The binder covers a mostly helical surface of a Clp R domain-containing protein from Streptosporangiaceae, where exposed leucines lie among positively charged arginines. Structures and outcomes alike are computed, so every verdict describes a predicted interface that no experiment has tested.

Target sequence: MLRGLIRRRKVLHRPLERLLTDRARKALEAAGREARILGDDHPTSRHLLAGLARRDDSVAVMVLTRLGVDAGRTRIRAPEADLRSIVGQARLQAAGLGHAYIGTEHLLLGLIRQEGPQALGVGLEETRTQVVAVLHGR

Starting binder, an 83-residue miniprotein: MSEDELEEIFDKIFMKIMEKIADIMASDTSEKGEEVVMRILNRIFRRIEEAKADGFDDEEIIELLKSMAEAVEAEYEELEESE

The binder's first helix runs from the target's N-terminal segment across a patch around Leu92 and Gly96, bordered by Arg113 and Arg128. Its second helix follows the target helix bearing Leu5, Arg8, Arg9, Leu12 and His13, and its third reaches target Met1. Each binder mutant is made from and compared with the reference, the best design so far.

What happens on changing glutamate 49 to aspartate, in the second helix?

Prediction: Little difference is expected, and the starting design remains the reference. Aspartate is one carbon shorter but equally charged, and it keeps the salt bridge to target Arg9. That arginine's flexible side chain can probably meet either acid.

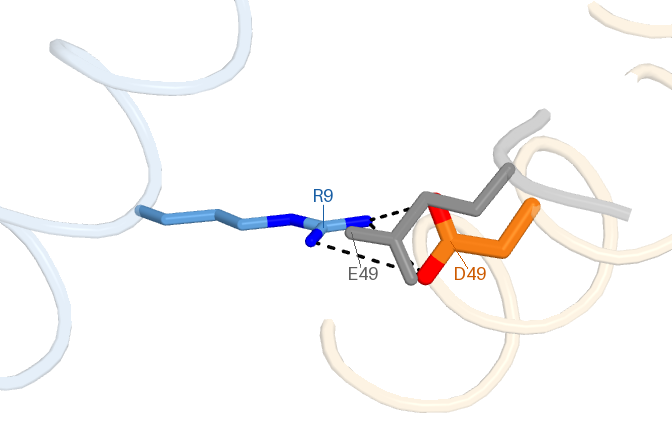
Glutamate 49 to aspartate, with the old side chain in gray, the new one in orange and target Arg9 in blue. The close-ups each come from a single predicted structure, whose polar contacts are dashed; only those that persist from model to model count as bonds in the text.

What about leucine 41 to phenylalanine with phenylalanine 45 to isoleucine, in the same helix?

Prediction: The pair is expected to hurt badly and is dropped. In the reference, Leu41 touches target Leu12, while Phe45 lies against target Leu5, Arg8, Arg9, Leu12 and His13. The mutant cannot be placed reliably on the target. Moving the ring one helical turn may spoil that broad fit, but either mutation could be responsible.

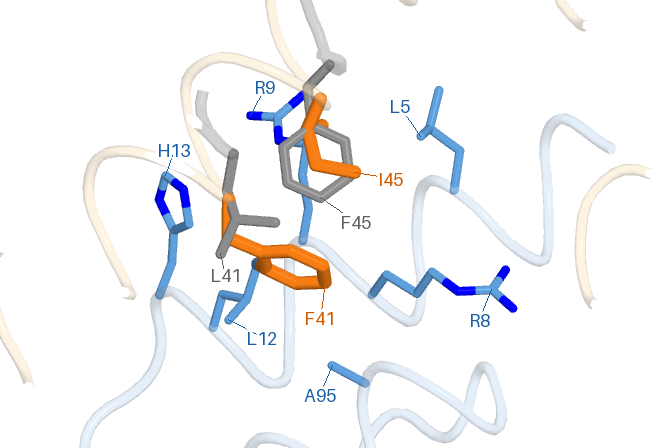
Leucine 41 to phenylalanine and phenylalanine 45 to isoleucine, with target Leu5, Arg8, Arg9, Leu12, His13 and Ala95.

How does methionine 25 to leucine, in the first helix, fare alongside glutamate 49 to aspartate?

Prediction: Modelled binding is about the same, so the reference stays. Met25 rests on target Leu92, whereas leucine only grazes it and Gln89. Asp49 again pairs with target Arg9, and binder Met18 gains target Leu12, perhaps offsetting the lighter contact.

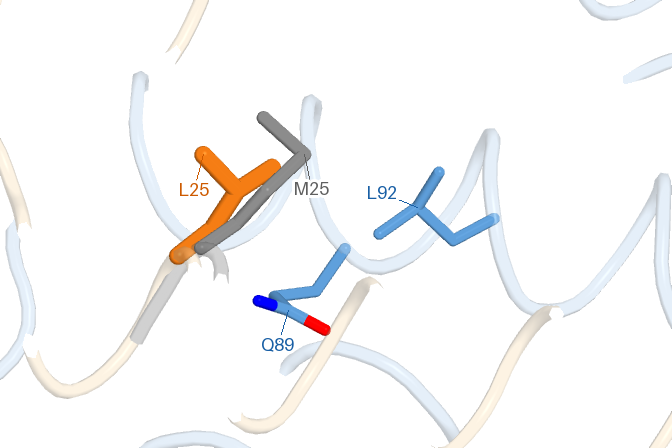
Methionine 25 to leucine, beside target Gln89 and Leu92.

What follows from phenylalanine 10 to leucine, early in the first helix?

Prediction: This mutation is expected to hurt and is not kept. Phe10 lies against target Met1, while leucine meets Leu2 instead. Binder Asp58 also loses Met1, and binder Glu7 gains hydrogen bonds to the backbone of target Arg3 and Gly4. The broad ring may hold the target's N-terminus in an arrangement that the smaller leucine cannot.

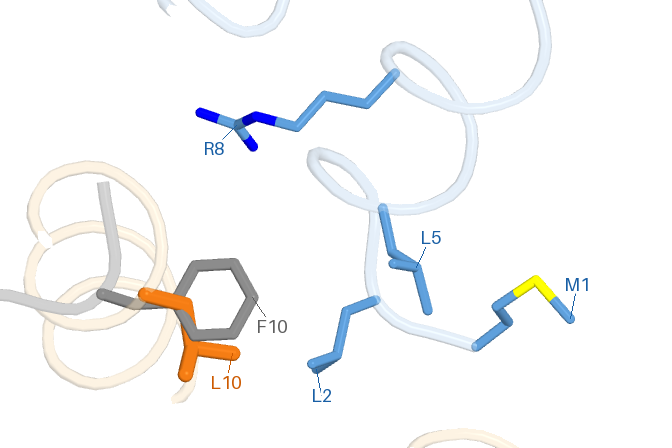
Phenylalanine 10 to leucine, with target Met1, Leu2, Leu5 and Arg8.

And leucine 41 to isoleucine, in the second helix?

Prediction: It is expected to help, and this mutant becomes the reference. Both side chains touch target Leu12, but isoleucine branches nearer the backbone. Binder Met18 trades target Leu92 for Leu12, binder Glu19 adds a backbone hydrogen bond with target Arg113, and binder Met38 leaves target His13. The benefit may come from the way neighbouring side chains settle around Leu12.

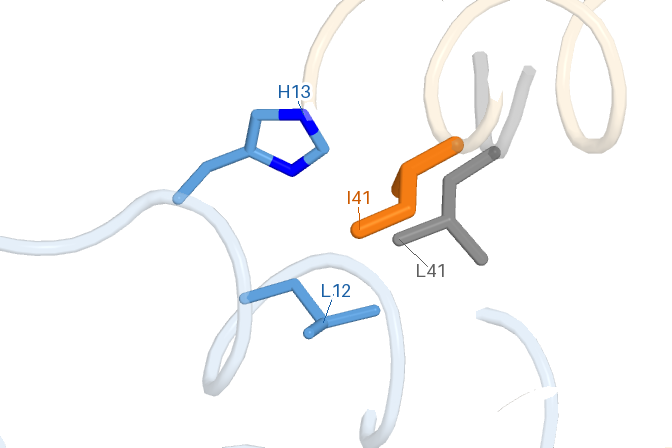
Leucine 41 to isoleucine, beside target Leu12 and His13.

What comes of combining phenylalanine 10 to methionine with aspartate 58 to arginine, in the third helix?

Prediction: Together they are expected to hurt, and neither is carried forward. Both original residues touch target Met1. Met10 moves to target Leu2 and Leu5, and Arg58 finds no lasting partner. Losing Met1 echoes the leucine mutant at position 10, although the two effects cannot be separated here.

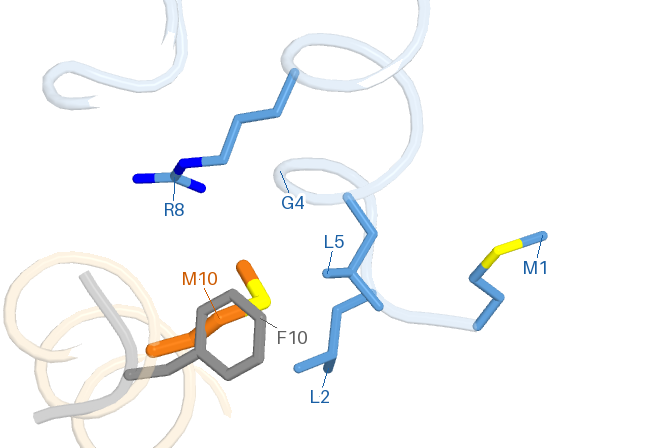
Phenylalanine 10 to methionine, with target Met1, Leu2, Gly4, Leu5 and Arg8.

How does the binder respond to alanine 22 to leucine, in the first helix?

Prediction: The mutation is expected to hurt severely, and the reference stands. Ala22 sets its methyl group against target Arg113. Leucine makes a backbone hydrogen bond with that residue, but the whole binder shifts: its Phe10 loses target Met1, and its Met18 loses target Leu12 and Ala95. The helix probably lies too close to the target here to accommodate a bulky side chain.

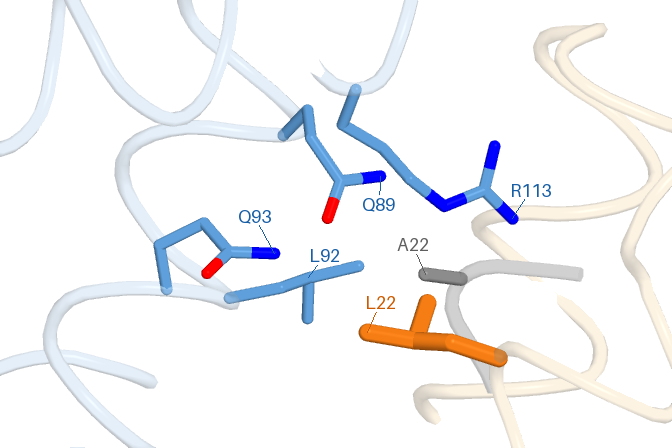
Alanine 22 to leucine, among target Gln89, Leu92, Gln93 and Arg113.

What if methionine 15 to tyrosine, in the first helix, accompanies phenylalanine 45 to glutamate?

Prediction: Expected to hurt greatly, this mutant is set aside. Tyr15 keeps methionine's contacts with target Gly96, Leu97 and Arg128 and adds a hydrogen bond to Arg128. Glu45 still touches target Leu5 and forms a salt bridge with Arg9, but gives up Arg8, Leu12 and His13, and the binder changes position. A charge pair seems a poor substitute for the ring's nonpolar surface, though tyrosine may share the blame.

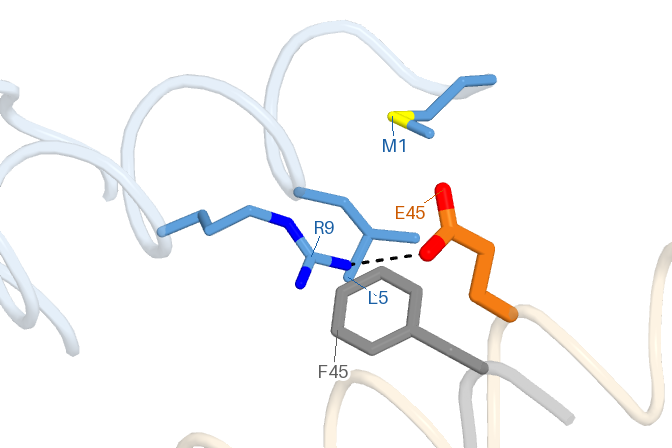
Phenylalanine 45 to glutamate, with target Met1, Leu5 and Arg9 and the old binder laid onto the new pose.

Where do isoleucine 41 to leucine and aspartate 58 to glutamate lead?

Prediction: They are expected to hurt, so the reference keeps Ile41 and Asp58. Leu41 still touches target Leu12, and Glu58 still touches target Met1. However, binder Met18 returns from target Leu12 to Leu92, and binder Glu19 loses its backbone hydrogen bond with target Arg113. This undoes the rearrangement seen with isoleucine, suggesting position 41 as the cause.

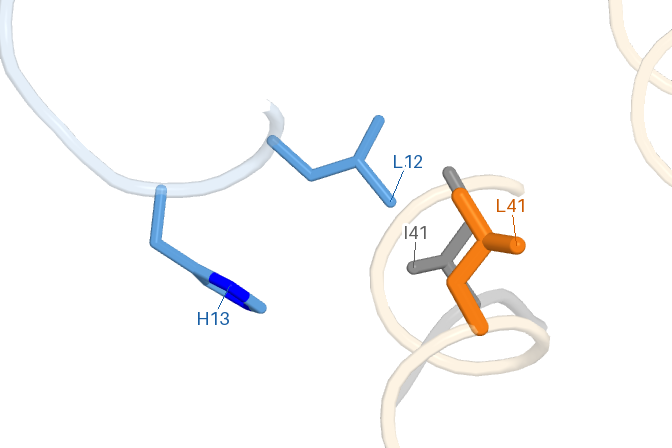
Isoleucine 41 to leucine, beside target Leu12 and His13.

What is the effect of methionine 15 to glutamate plus alanine 22 to glutamate?

Prediction: The two acids are expected to hurt a great deal and are discarded. Met15 lies across target Gly96, Leu97 and Arg128, whereas Glu15 only brushes target Arg8 and Gly96. Glu22 replaces alanine's packing with a backbone hydrogen bond to target Arg113, a salt bridge to Arg128 and a hydrogen bond to Gln93, which binder Glu19 loses. The new polar contacts apparently cannot repay the lost packing, the added bulk, or both.

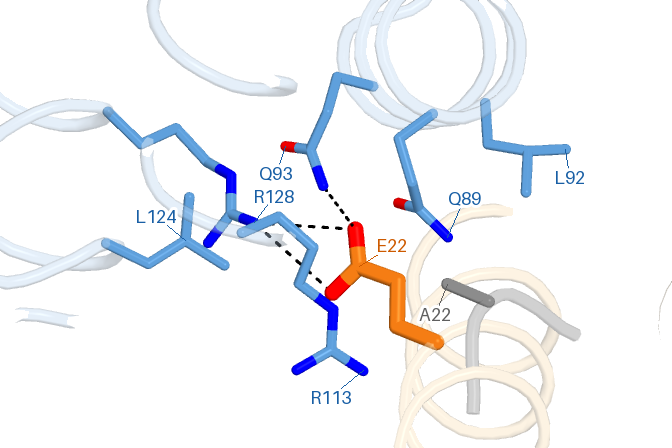
Alanine 22 to glutamate, with target Gln89, Leu92, Gln93, Arg113, Leu124 and Arg128.

How about glutamate 19 to aspartate, in the first helix, with aspartate 58 to serine?

Prediction: No real change is expected, and the reference holds. Glu19 engages target Gln93, Arg113 and Arg128. The shorter Asp19 keeps only the Arg128 salt bridge and sits near the like charge of target Glu125. Ser58 makes only faint contact with target Met1. The contacts do not explain why these losses cost so little.

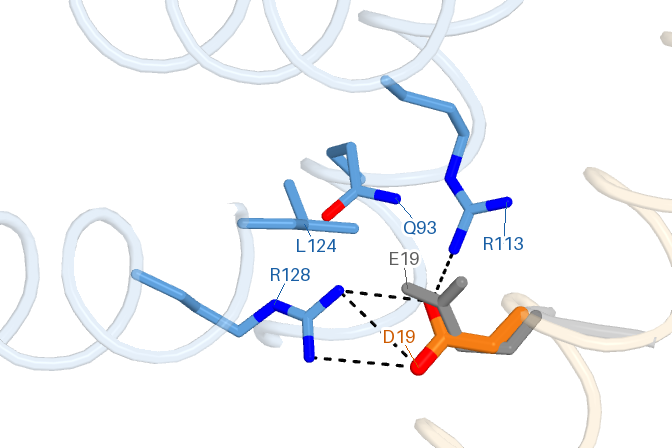
Glutamate 19 to aspartate, with target Gln93, Arg113, Leu124 and Arg128.

What does glutamate 7 to aspartate do, near the binder's N-terminus?

Prediction: It is expected to be neutral and is not adopted. Glu7 hardly reaches target Met1, while Asp7 forms a hydrogen bond with its backbone. Binder Phe10 gains target Leu5, and binder Ile62 gains target Met1. A hydrogen bond at a chain end may add little because water competes for it.

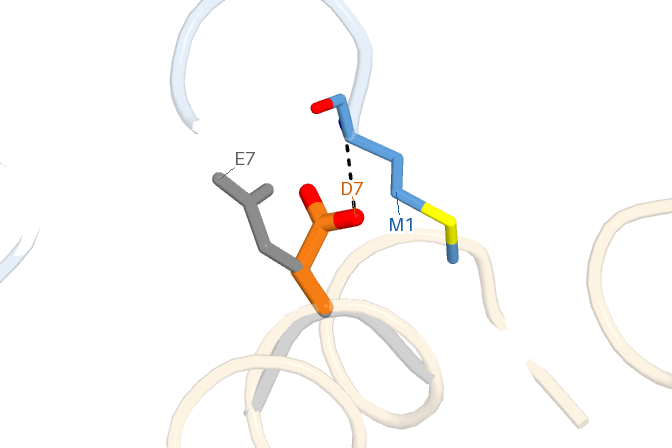
Glutamate 7 to aspartate, beside target Met1.

What results when glutamate 19 to aspartate comes with alanine 22 to valine?

Prediction: This combination is expected to hurt sharply, leaving the reference in place. Asp19 again keeps only the salt bridge to target Arg128. Val22 touches target Gln89 and Leu92 as well as Arg113, but binder Ile21 loses target Leu92 and binder Met18 moves from target Leu12 to Leu92. Since Asp19 is tolerated in an earlier mutant, crowding by the branched valine is the likelier cause.

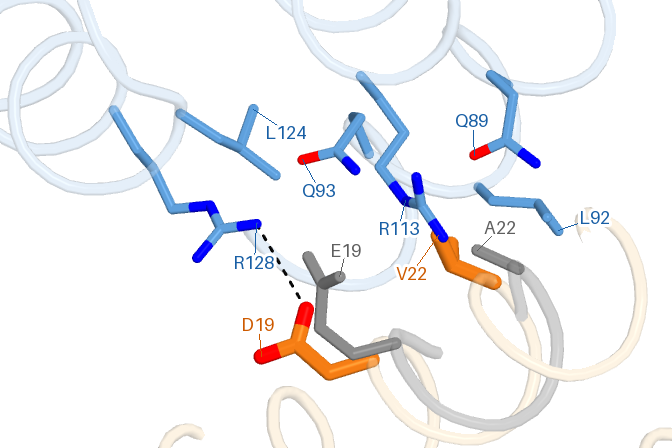
Alanine 22 to valine and glutamate 19 to aspartate, with target Gln89, Leu92, Gln93, Arg113, Leu124 and Arg128.

How do alanine 22 to glycine and glutamate 49 to aspartate fare together?

Prediction: The pair is expected to help, and both mutations join Ile41 in the new reference. Gly22 exchanges alanine's contact with target Arg113 for a backbone hydrogen bond to Gln89, and binder Met18 now reaches target Leu92 as well as Leu12. Asp49 forms a salt bridge with target Arg9, which Glu49 only skims in the previous reference. Removing the methyl group may let the helix settle closer. Asp49 alone is neutral in the starting design, but it could contribute here.

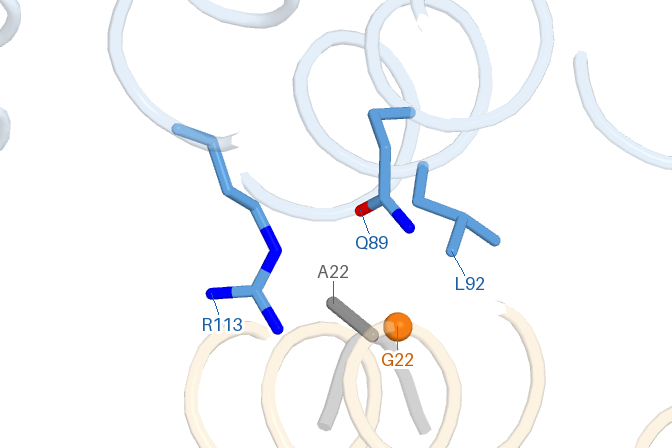
Alanine 22 to glycine, beside target Gln89, Leu92 and Arg113.

What about phenylalanine 45 to glutamine with lysine 52 to alanine, both in the second helix?

Prediction: These mutations are expected to hurt and are left behind. Gln45 retains target Arg9 and His13 but not Leu5, Arg8 or Leu12, and position 52 switches from target Leu2 to Ile6. Binder Ile41 also loses target Leu12, and binder Asn42 its hydrogen bond to target His13. A polar amide probably covers this leucine-rich stretch less well than a ring, though its effect is not isolated.

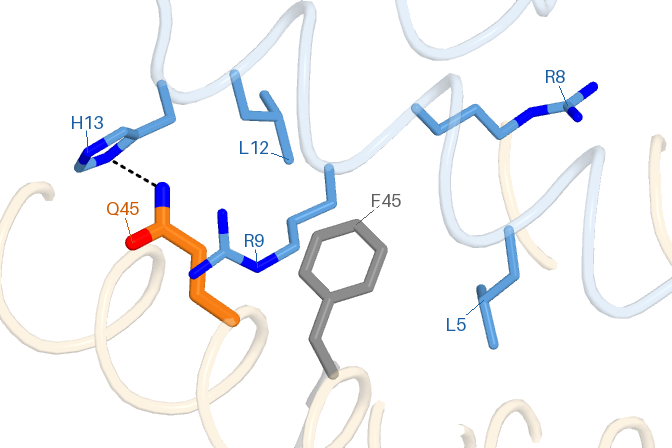
Phenylalanine 45 to glutamine, with target Leu5, Arg8, Arg9, Leu12 and His13.

What happens with glutamate 78 to lysine, in the third helix?

Prediction: The charge reversal is expected neither to help nor to hurt, so the reference is unchanged. Neither side chain has a persistent contact with the target, which probably explains the tolerance. Binder Phe45 loses target Leu5, with no evident cost.

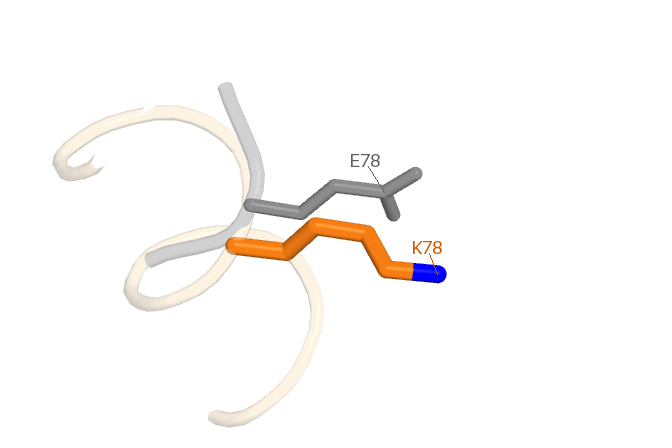
Glutamate 78 to lysine, with no target residue near enough to draw.

What is the outcome of glutamate 19 to methionine plus aspartate 58 to serine?

Prediction: Computed binding stays roughly level, and neither mutation is kept. Met19 gives up the salt bridges to target Arg113 and Arg128 and the hydrogen bond to Gln93. It keeps the backbone hydrogen bond with target Arg113 and lies against that residue and Leu124. Ser58 rests on target Met1, which Asp58 only grazes. Nonpolar packing may make up for the lost charge pairs.

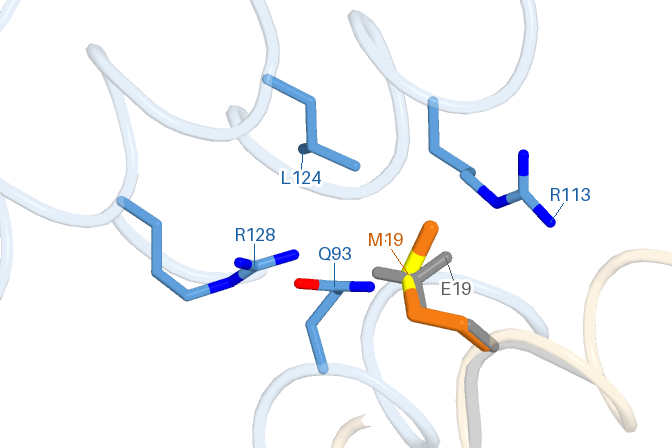
Glutamate 19 to methionine, with target Gln93, Arg113, Leu124 and Arg128.

How does the binder take methionine 18 to aspartate, in the first helix?

Prediction: This mutation is expected to hurt heavily and is rejected. Met18 spans target Leu12, Leu92, Ala95 and Gly96, linking the two parts of the site. With aspartate, no dependable bound arrangement emerges. A short, charged side chain would probably leave this nonpolar space unfilled while shedding water for little return.

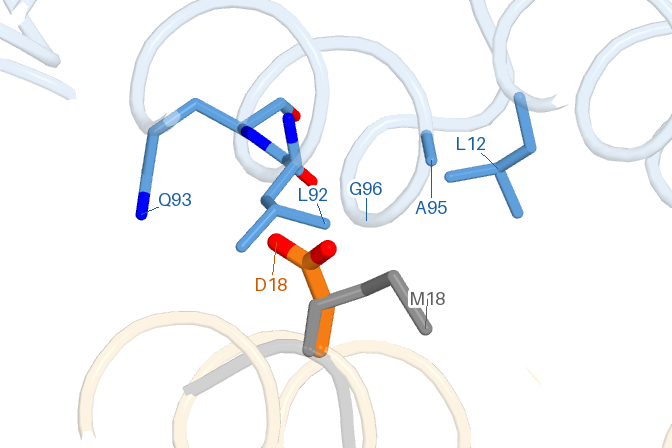
Methionine 18 to aspartate, laid onto the earlier design's pose, with target Leu12, Leu92, Gln93, Ala95 and Gly96.

The best design overall carries leucine 41 to isoleucine, alanine 22 to glycine and glutamate 49 to aspartate. Its interface is modelled with confidence and is predicted to be far better than the starting one.

Final sequence: MSEDELEEIFDKIFMKIMEKIGDIMASDTSEKGEEVVMRIINRIFRRIDEAKADGFDDEEIIELLKSMAEAVEAEYEELEESE

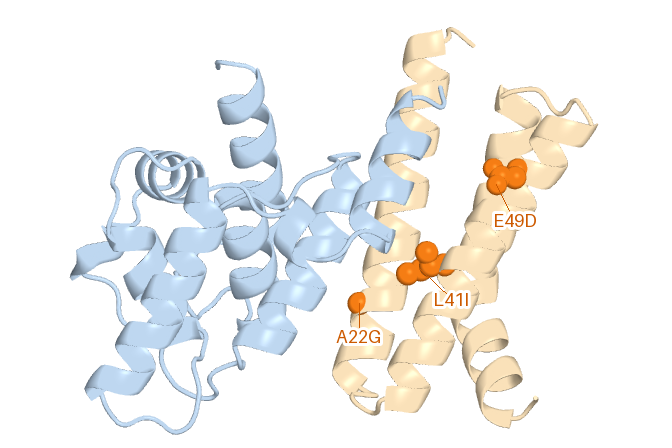
The final complex, with the target in pale blue, the binder in pale orange and the side chains that differ from the start as orange spheres.

What does this target want from a binder?

The predictions favor a nonpolar core: binder Met18 between target Leu12 and Leu92, and isoleucine rather than leucine at binder position 41, against target Leu12. They also favor keeping binder Phe45 along the target's N-terminal helix and binder Met15 over target Gly96 and Leu97, though that evidence comes from paired mutations. At binder position 22 they favor the least bulk, with glycine in the best design, and at position 10 phenylalanine over leucine.

Around the core, binder Asp11, Glu19, Asp23 and Asp49 pair with the target's arginines. Binder positions 19 and 49 tolerate some substitution, as do 7, 25 and 78, and position 58 accepts serine. The predictions argue against anything larger than alanine at position 22 and against trading the core's nonpolar side chains for acids or amides, even with so many arginines nearby.